# Changing a minibinder against a CENP-V/GFA domain protein

The binder covers a patch of strands, loops and short helical stretches on a CENP-V/GFA domain-containing protein from Mycosphaerellales. This surface mixes small, greasy and charged residues, and the 63-residue binder lays two helices against it.

Target sequence: MAPSEKLKEDNPIYFGGSCACGRITYESRCMPTSSSACHCVTCRKLSGAAFQCFPDVSSKEVTFYDNKEHLRHEGLPKDDIGGLEFLRLSSAGERAFCVDCHTPLAMRYKHQPDVTGITLGSVDEQTILDERVKEALRPKARIFMEQNAWWFEPKDDGLRTHQRFGGSFEQDMKAWELRARRTAKM

Starting binder sequence: GREEKEKKLIKQLKEIVKDTIKEYKKLLKKNSGDSEKSEEIFKRFLRILQWRLEMAIKAYLNQ

This is the structural model for those sequences.
Amino acid sequence: MAPSEKLKEDNPIYFGGSCACGRITYESRCMPTSSSACHCVTCRKLSGAAFQCFPDVSSKEVTFYDNKEHLRHEGLPKDDIGGLEFLRLSSAGERAFCVDCHTPLAMRYKHQPDVTGITLGSVDEQTILDERVKEALRPKARIFMEQNAWWFEPKDDGLRTHQRFGGSFEQDMKAWELRARRTAKM
Amino acid sequence: GREEKEKKLIKQLKEIVKDTIKEYKKLLKKNSGDSEKSEEIFKRFLRILQWRLEMAIKAYLNQ
């Protein structure tokens, strides 16, 4: 598990992004390690589109800023801070957004606290100087195709597709939920 | 009031410039002697500085 960018920790910013009104920004010090397009109903409703894209970064390597409260937080906070607030529309996921303009910015699954999904639509291209970062940000798979919108047909673009989550993700999430209910202390 | 918000913004913009310059100097020092990479680092500095300032100003104007 050694990302190719480990030796480049002297690069302070690989990419950054913002909400529509400029209040919340973020800066990633690492390359995305995966990227997916999610077609689930919640993602469709929150984006107003057929899917939301989430490049994943290490939670330790992203910093969030609130330009109105002049706040800075290393990693996605555990709960609301300033104008960065959370929606918890399922037992597993937490979604962060700007309280002022409602731009979705990030999400995290509770069983994977070290991974933060950044909303690709909030990434600001002018912050990207390395073409490899653009490629790493591009979605590599489509997930939750069983909930795909009736009005949208993805083109055959070579992406892997999954009806729900891929791999062992769903099993890992259920195992975590069981442990959390029984002992809670980790 | 308004005057307090304006003073806070000016302070924020000053800090953005100061922090971004500090980062650029660190990167340039680490890559001194590589002319092509130094030029790339300066271009990065300008783009990031512009973006950070734009977002702070945008947040102020949208309140």

Nothing here is measured; every structure and outcome is computed. Each design is compared with the working design, meaning the best so far.

## Arginine 52 to glutamine

Arg52, on the binder's second helix, forms a salt bridge with target Glu27. For predicted binding, changing it to glutamine is very harmful. No reliable pose emerges, possibly because neutral glutamine cannot replace the charge pairing.

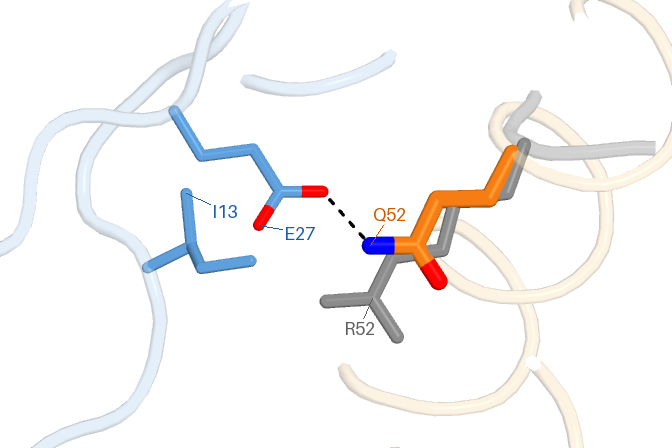
Arginine 52 (gray) to glutamine (orange), with target Ile13 and Glu27 (blue). In every panel, a dashed line is a polar contact in that particular model; some don't hold up in repeat predictions, and the text doesn't count them.

## Arginine 52 to histidine

Histidine now replaces the same partner of target Glu27. Modelled with the target, this variant appears a far weaker binder. Its placement is also uncertain. Histidine is shorter and mostly uncharged, so reach and charge may both matter.

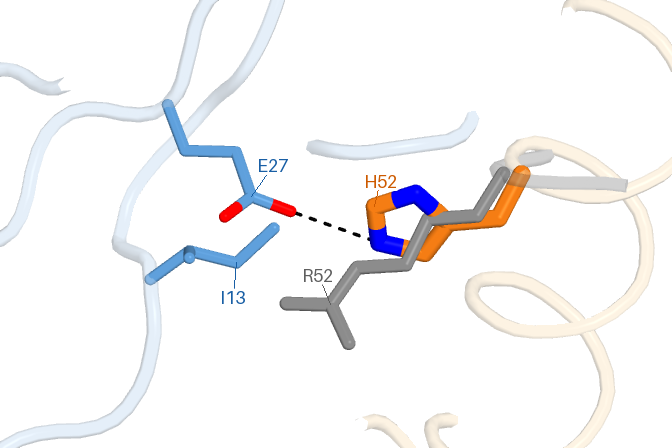
Arginine 52 to histidine, with target Ile13 and Glu27.

## Alanine 59 to tyrosine

Binder Ala59, late in the second helix, grazes target Cys21, Gly22, Arg23, Asn67 and Lys68. The computed verdict on tyrosine is neutral. The ring settles against those residues and hydrogen-bonds to target Asp100, but losses elsewhere, including binder Asn62's bond to target Cys21, may cancel the gain.

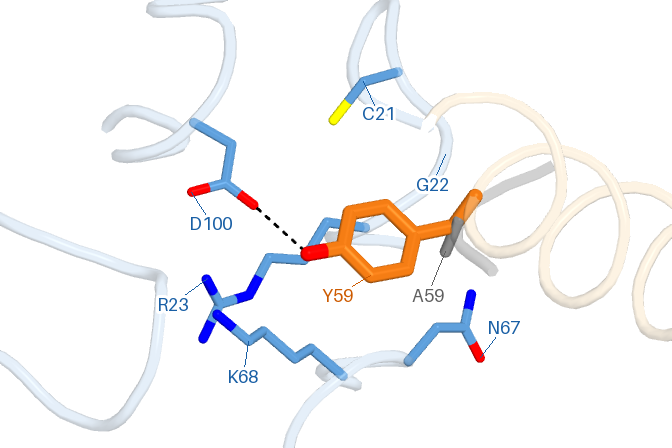
Alanine 59 to tyrosine, with target Cys21, Gly22, Arg23, Asn67, Lys68 and Asp100.

## Leucine 27 to glutamine

Leu27, on the binder's first helix, rests against target Asp10 and Pro12. Incorporating glutamine is predicted to leave affinity about the same. It hydrogen-bonds to the Asp10 backbone, apparently an even trade for the greasy contact.

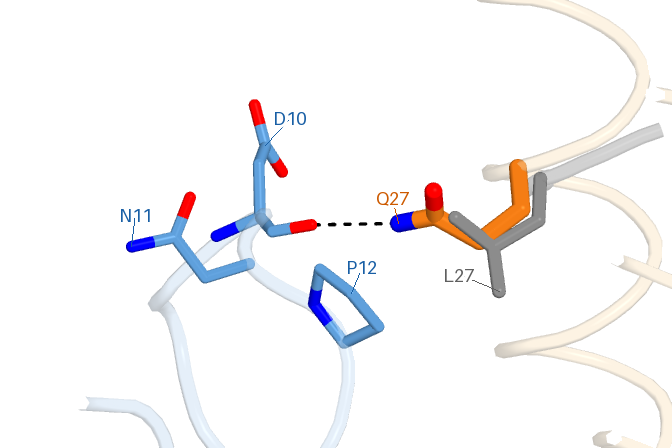
Leucine 27 to glutamine, with target Asp10, Asn11 and Pro12.

## Glutamate 40 to leucine

Binder Glu40, on the second helix, has no lasting contact with the target. Computationally, the leucine variant binds comparably to the working design. Leucine finds no steady partner either, which probably explains the indifference.

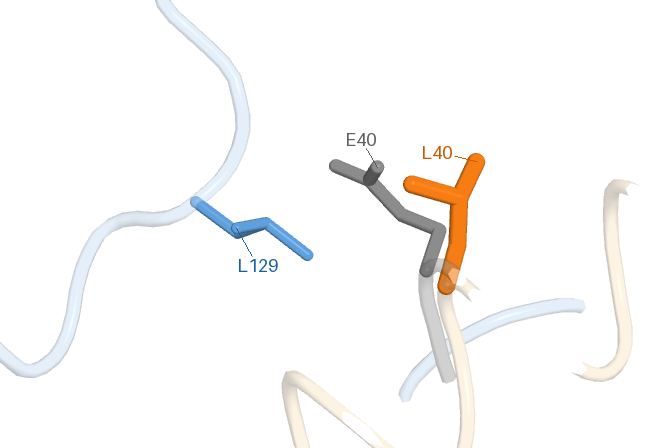
Glutamate 40 to leucine, with target Leu129.

## Lysine 58 to tyrosine

Binder Lys58, on the second helix, hydrogen-bonds to the backbone of target Ala20 and lies along Cys21 and Gly22. Introducing tyrosine is expected to lower binding. These contacts survive, but binder Met55, Asn62 and Gln63 each lose contact with a target residue, suggesting that the rigid ring unsettles this end of the helix.

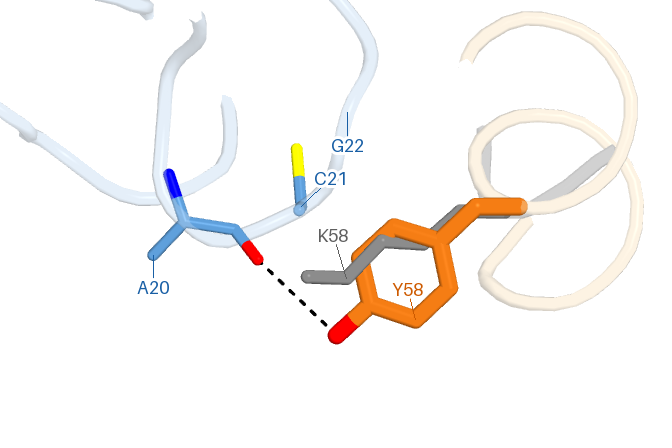
Lysine 58 to tyrosine, with target Ala20, Cys21 and Gly22.

## Arginine 44 to glutamine

Binder Arg44, on the second helix, hydrogen-bonds to target Asn11 and leans on Leu129. For predicted binding, glutamine here is inconsequential. It bonds to the backbone of target Ile13 instead, so this position seems not to need a positive charge.

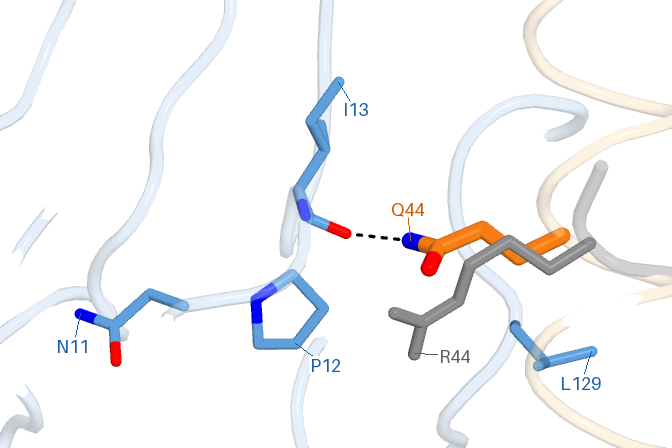
Arginine 44 to glutamine, with target Asn11, Pro12, Ile13 and Leu129.

## Lysine 30 to methionine and alanine 59 to serine

Binder Lys30, on the first helix, has no steady partner, while Ala59 skims the target around Gly22 and Asn67. In the modelled complex, the double variant seems no different as a binder. Methionine only brushes target Glu9 and serine keeps alanine's light touch, so little appears gained or lost.

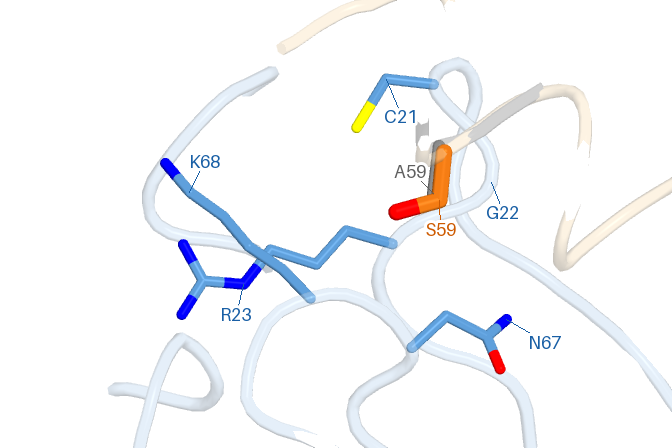
Alanine 59 to serine, with target Cys21, Gly22, Arg23, Asn67 and Lys68.

## Isoleucine 48 to serine and glutamine 63 to methionine

Binder Ile48, on the second helix, nestles against target Ile13 and Thr127, and Gln63, at the binder's tip, meets target Lys68. The computed verdict on the pair is strongly detrimental. Methionine keeps the Lys68 contact, whereas small, polar serine loses both partners. Lost hydrophobic packing is the likelier cause, though neither change is tested alone.

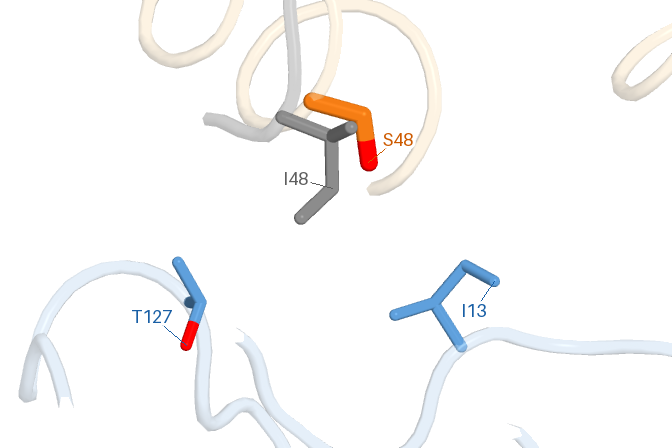
Isoleucine 48 to serine, with target Ile13 and Thr127.

## Methionine 55 to tyrosine

Binder Met55, on the second helix, lies across target Ser18 and Thr25. Incorporating tyrosine is predicted to reduce affinity. It adds a hydrogen bond to Ser18 and reaches target Gly22, yet binder Asn62 and Gln63 lose their packing. Flexible methionine may fit where a ring nudges the helix away.

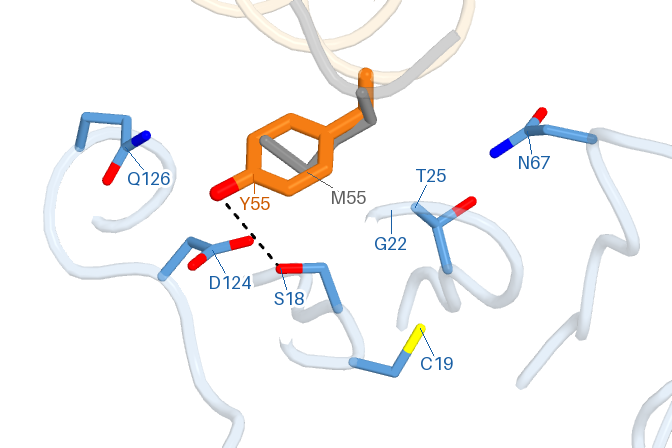
Methionine 55 to tyrosine, with target Ser18, Gly22, Thr25 and their neighbors.

## Tryptophan 51 to tyrosine

Binder Trp51, midway along the second helix, covers target Gly16, Gly17, Thr25, Glu27, Asp124, Gln126 and Thr127, and hydrogen-bonds to Asp124. Computationally, the tyrosine variant binds far less well than the working design. It keeps that bond and adds another to the Gly17 backbone, but stops covering the strands. Glycines leave room for a broad, flat ring, and tyrosine is probably too small to fill it.

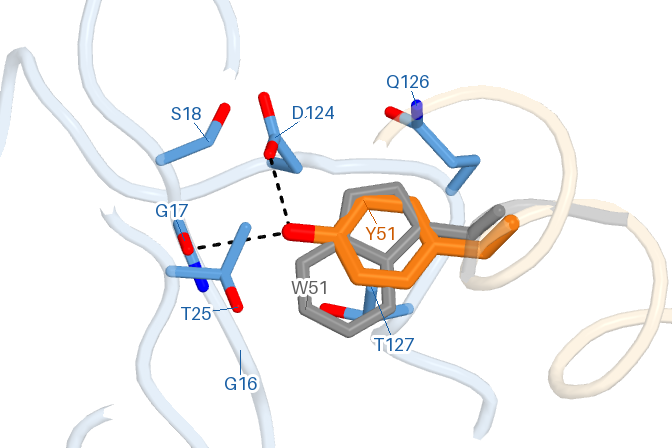
Tryptophan 51 to tyrosine, with target Gly16, Gly17, Thr25, Asp124, Gln126 and Thr127.

## Glutamate 23 to methionine and arginine 44 to histidine

Binder Glu23, on the first helix, just reaches target Pro12, while Arg44 engages target Asn11 and Leu129. Introducing methionine and histidine together is expected to raise binding, and this becomes the working design. Met23 meets target Ile13, while His44 keeps the Leu129 contact and bonds to the target's Thr127 backbone. Covering greasy Ile13 plausibly helps, but the credit cannot be divided.

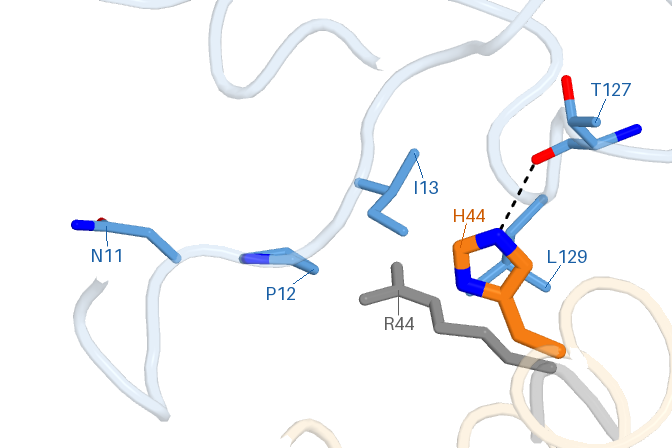
Arginine 44 to histidine, with target Asn11, Pro12, Ile13, Thr127 and Leu129.

## Glutamine 12 to tyrosine

Binder Gln12, on the first helix, hydrogen-bonds to target Asn67, including its backbone, and touches His70. For predicted binding, tyrosine is beneficial, and it joins the working design. It gives up the backbone bond but still bonds to Asn67, and its ring lies against both residues. Binder Ala59 also closes on Asn67, so a snugger fit is the likely reason.

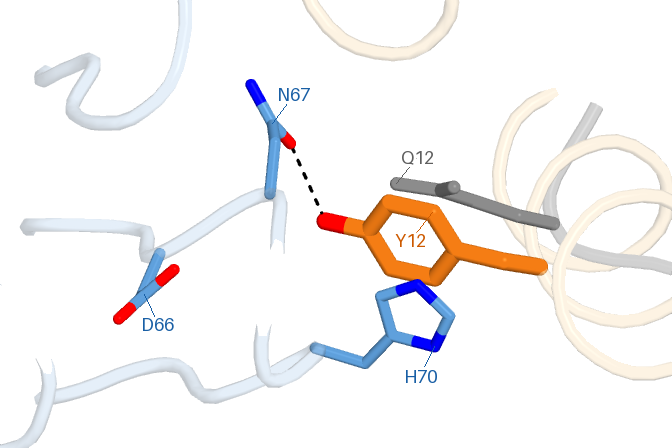
Glutamine 12 to tyrosine, with target Asp66, Asn67 and His70.

## Leucine 27 to glutamine and phenylalanine 45 to tyrosine

Binder Leu27 still rests on target Asp10 and Pro12, and Phe45, on the second helix, makes no steady target contact. Modelled in complex, the double variant appears a stronger binder, and both changes carry forward. Gln27 touches Pro12 and bonds to the Asp10 backbone, as binder Lys30 now does too. Tyr45's added hydroxyl can explain its new bond to the target's Ile13 backbone. Glutamine alone was neutral in an earlier background, which hints at a role for tyrosine without isolating it.

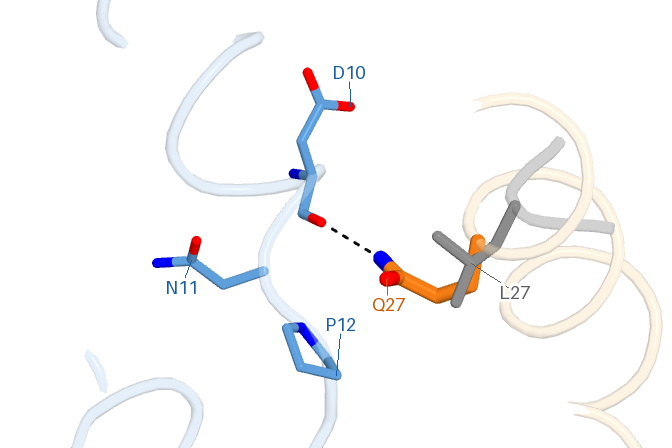
Leucine 27 to glutamine, with target Asp10, Asn11 and Pro12.

## Isoleucine 48 to methionine and arginine 52 to phenylalanine

Binder Ile48 sits against target Ile13 and Thr127, while Arg52 pairs with target Glu27 and now also hydrogen-bonds to Tyr65. The computed verdict on this pair is strongly detrimental. Methionine keeps isoleucine's partners. Phenylalanine touches Ile13 and Glu27 but supplies neither polar link, and binder Trp51 loses contact with Glu27. The earlier changes at 52 point to the missing arginine, though methionine may contribute.

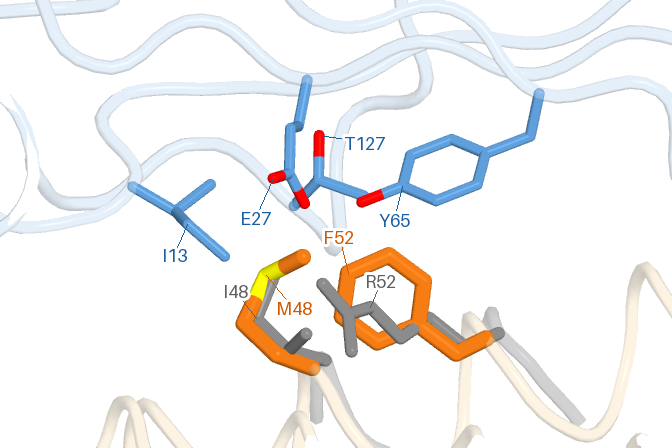
Isoleucine 48 to methionine and arginine 52 to phenylalanine, with target Ile13, Glu27, Tyr65 and Thr127.

## What the predictions favor

The best design carries glutamine 12 to tyrosine, glutamate 23 to methionine, leucine 27 to glutamine, arginine 44 to histidine and phenylalanine 45 to tyrosine. It is predicted to bind far better than the start, with a confidently modelled interface.

Final binder sequence: GREEKEKKLIKYLKEIVKDTIKMYKKQLKKNSGDSEKSEEIFKHYLRILQWRLEMAIKAYLNQ

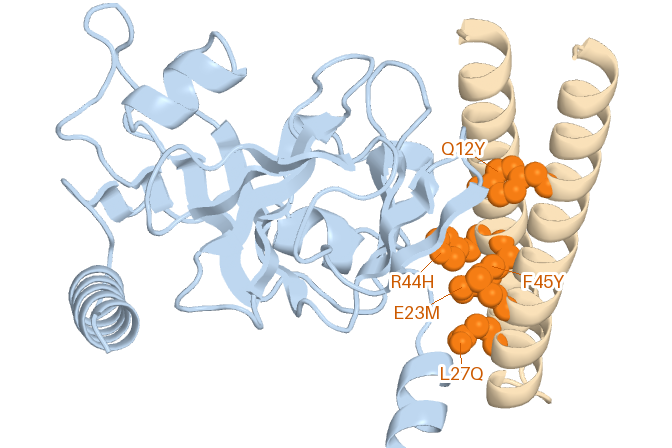
The final complex, with the target pale blue, the binder pale orange and the changed side chains as orange spheres.

The predictions favor an interface carried by the binder's second helix: broad tryptophan at 51 over the target's glycines, long, positive arginine at 52 facing target Glu27, and probably a hydrophobic residue at 48 against target Ile13 and Thr127.

Around that core, they favor tyrosine at 12 beside target Asn67 and His70. With changes tested in pairs, they also favor methionine at 23 on target Ile13, and side chains at 27, 44 and 45 that hydrogen-bond to the target's backbone. Positions 40 and 59 look tolerant.

They argue against shrinking Trp51, replacing Arg52, or putting tyrosine in place of flexible Met55 or Lys58. On this surface, an extra hydrogen bond seems a poor trade when the packing around it suffers.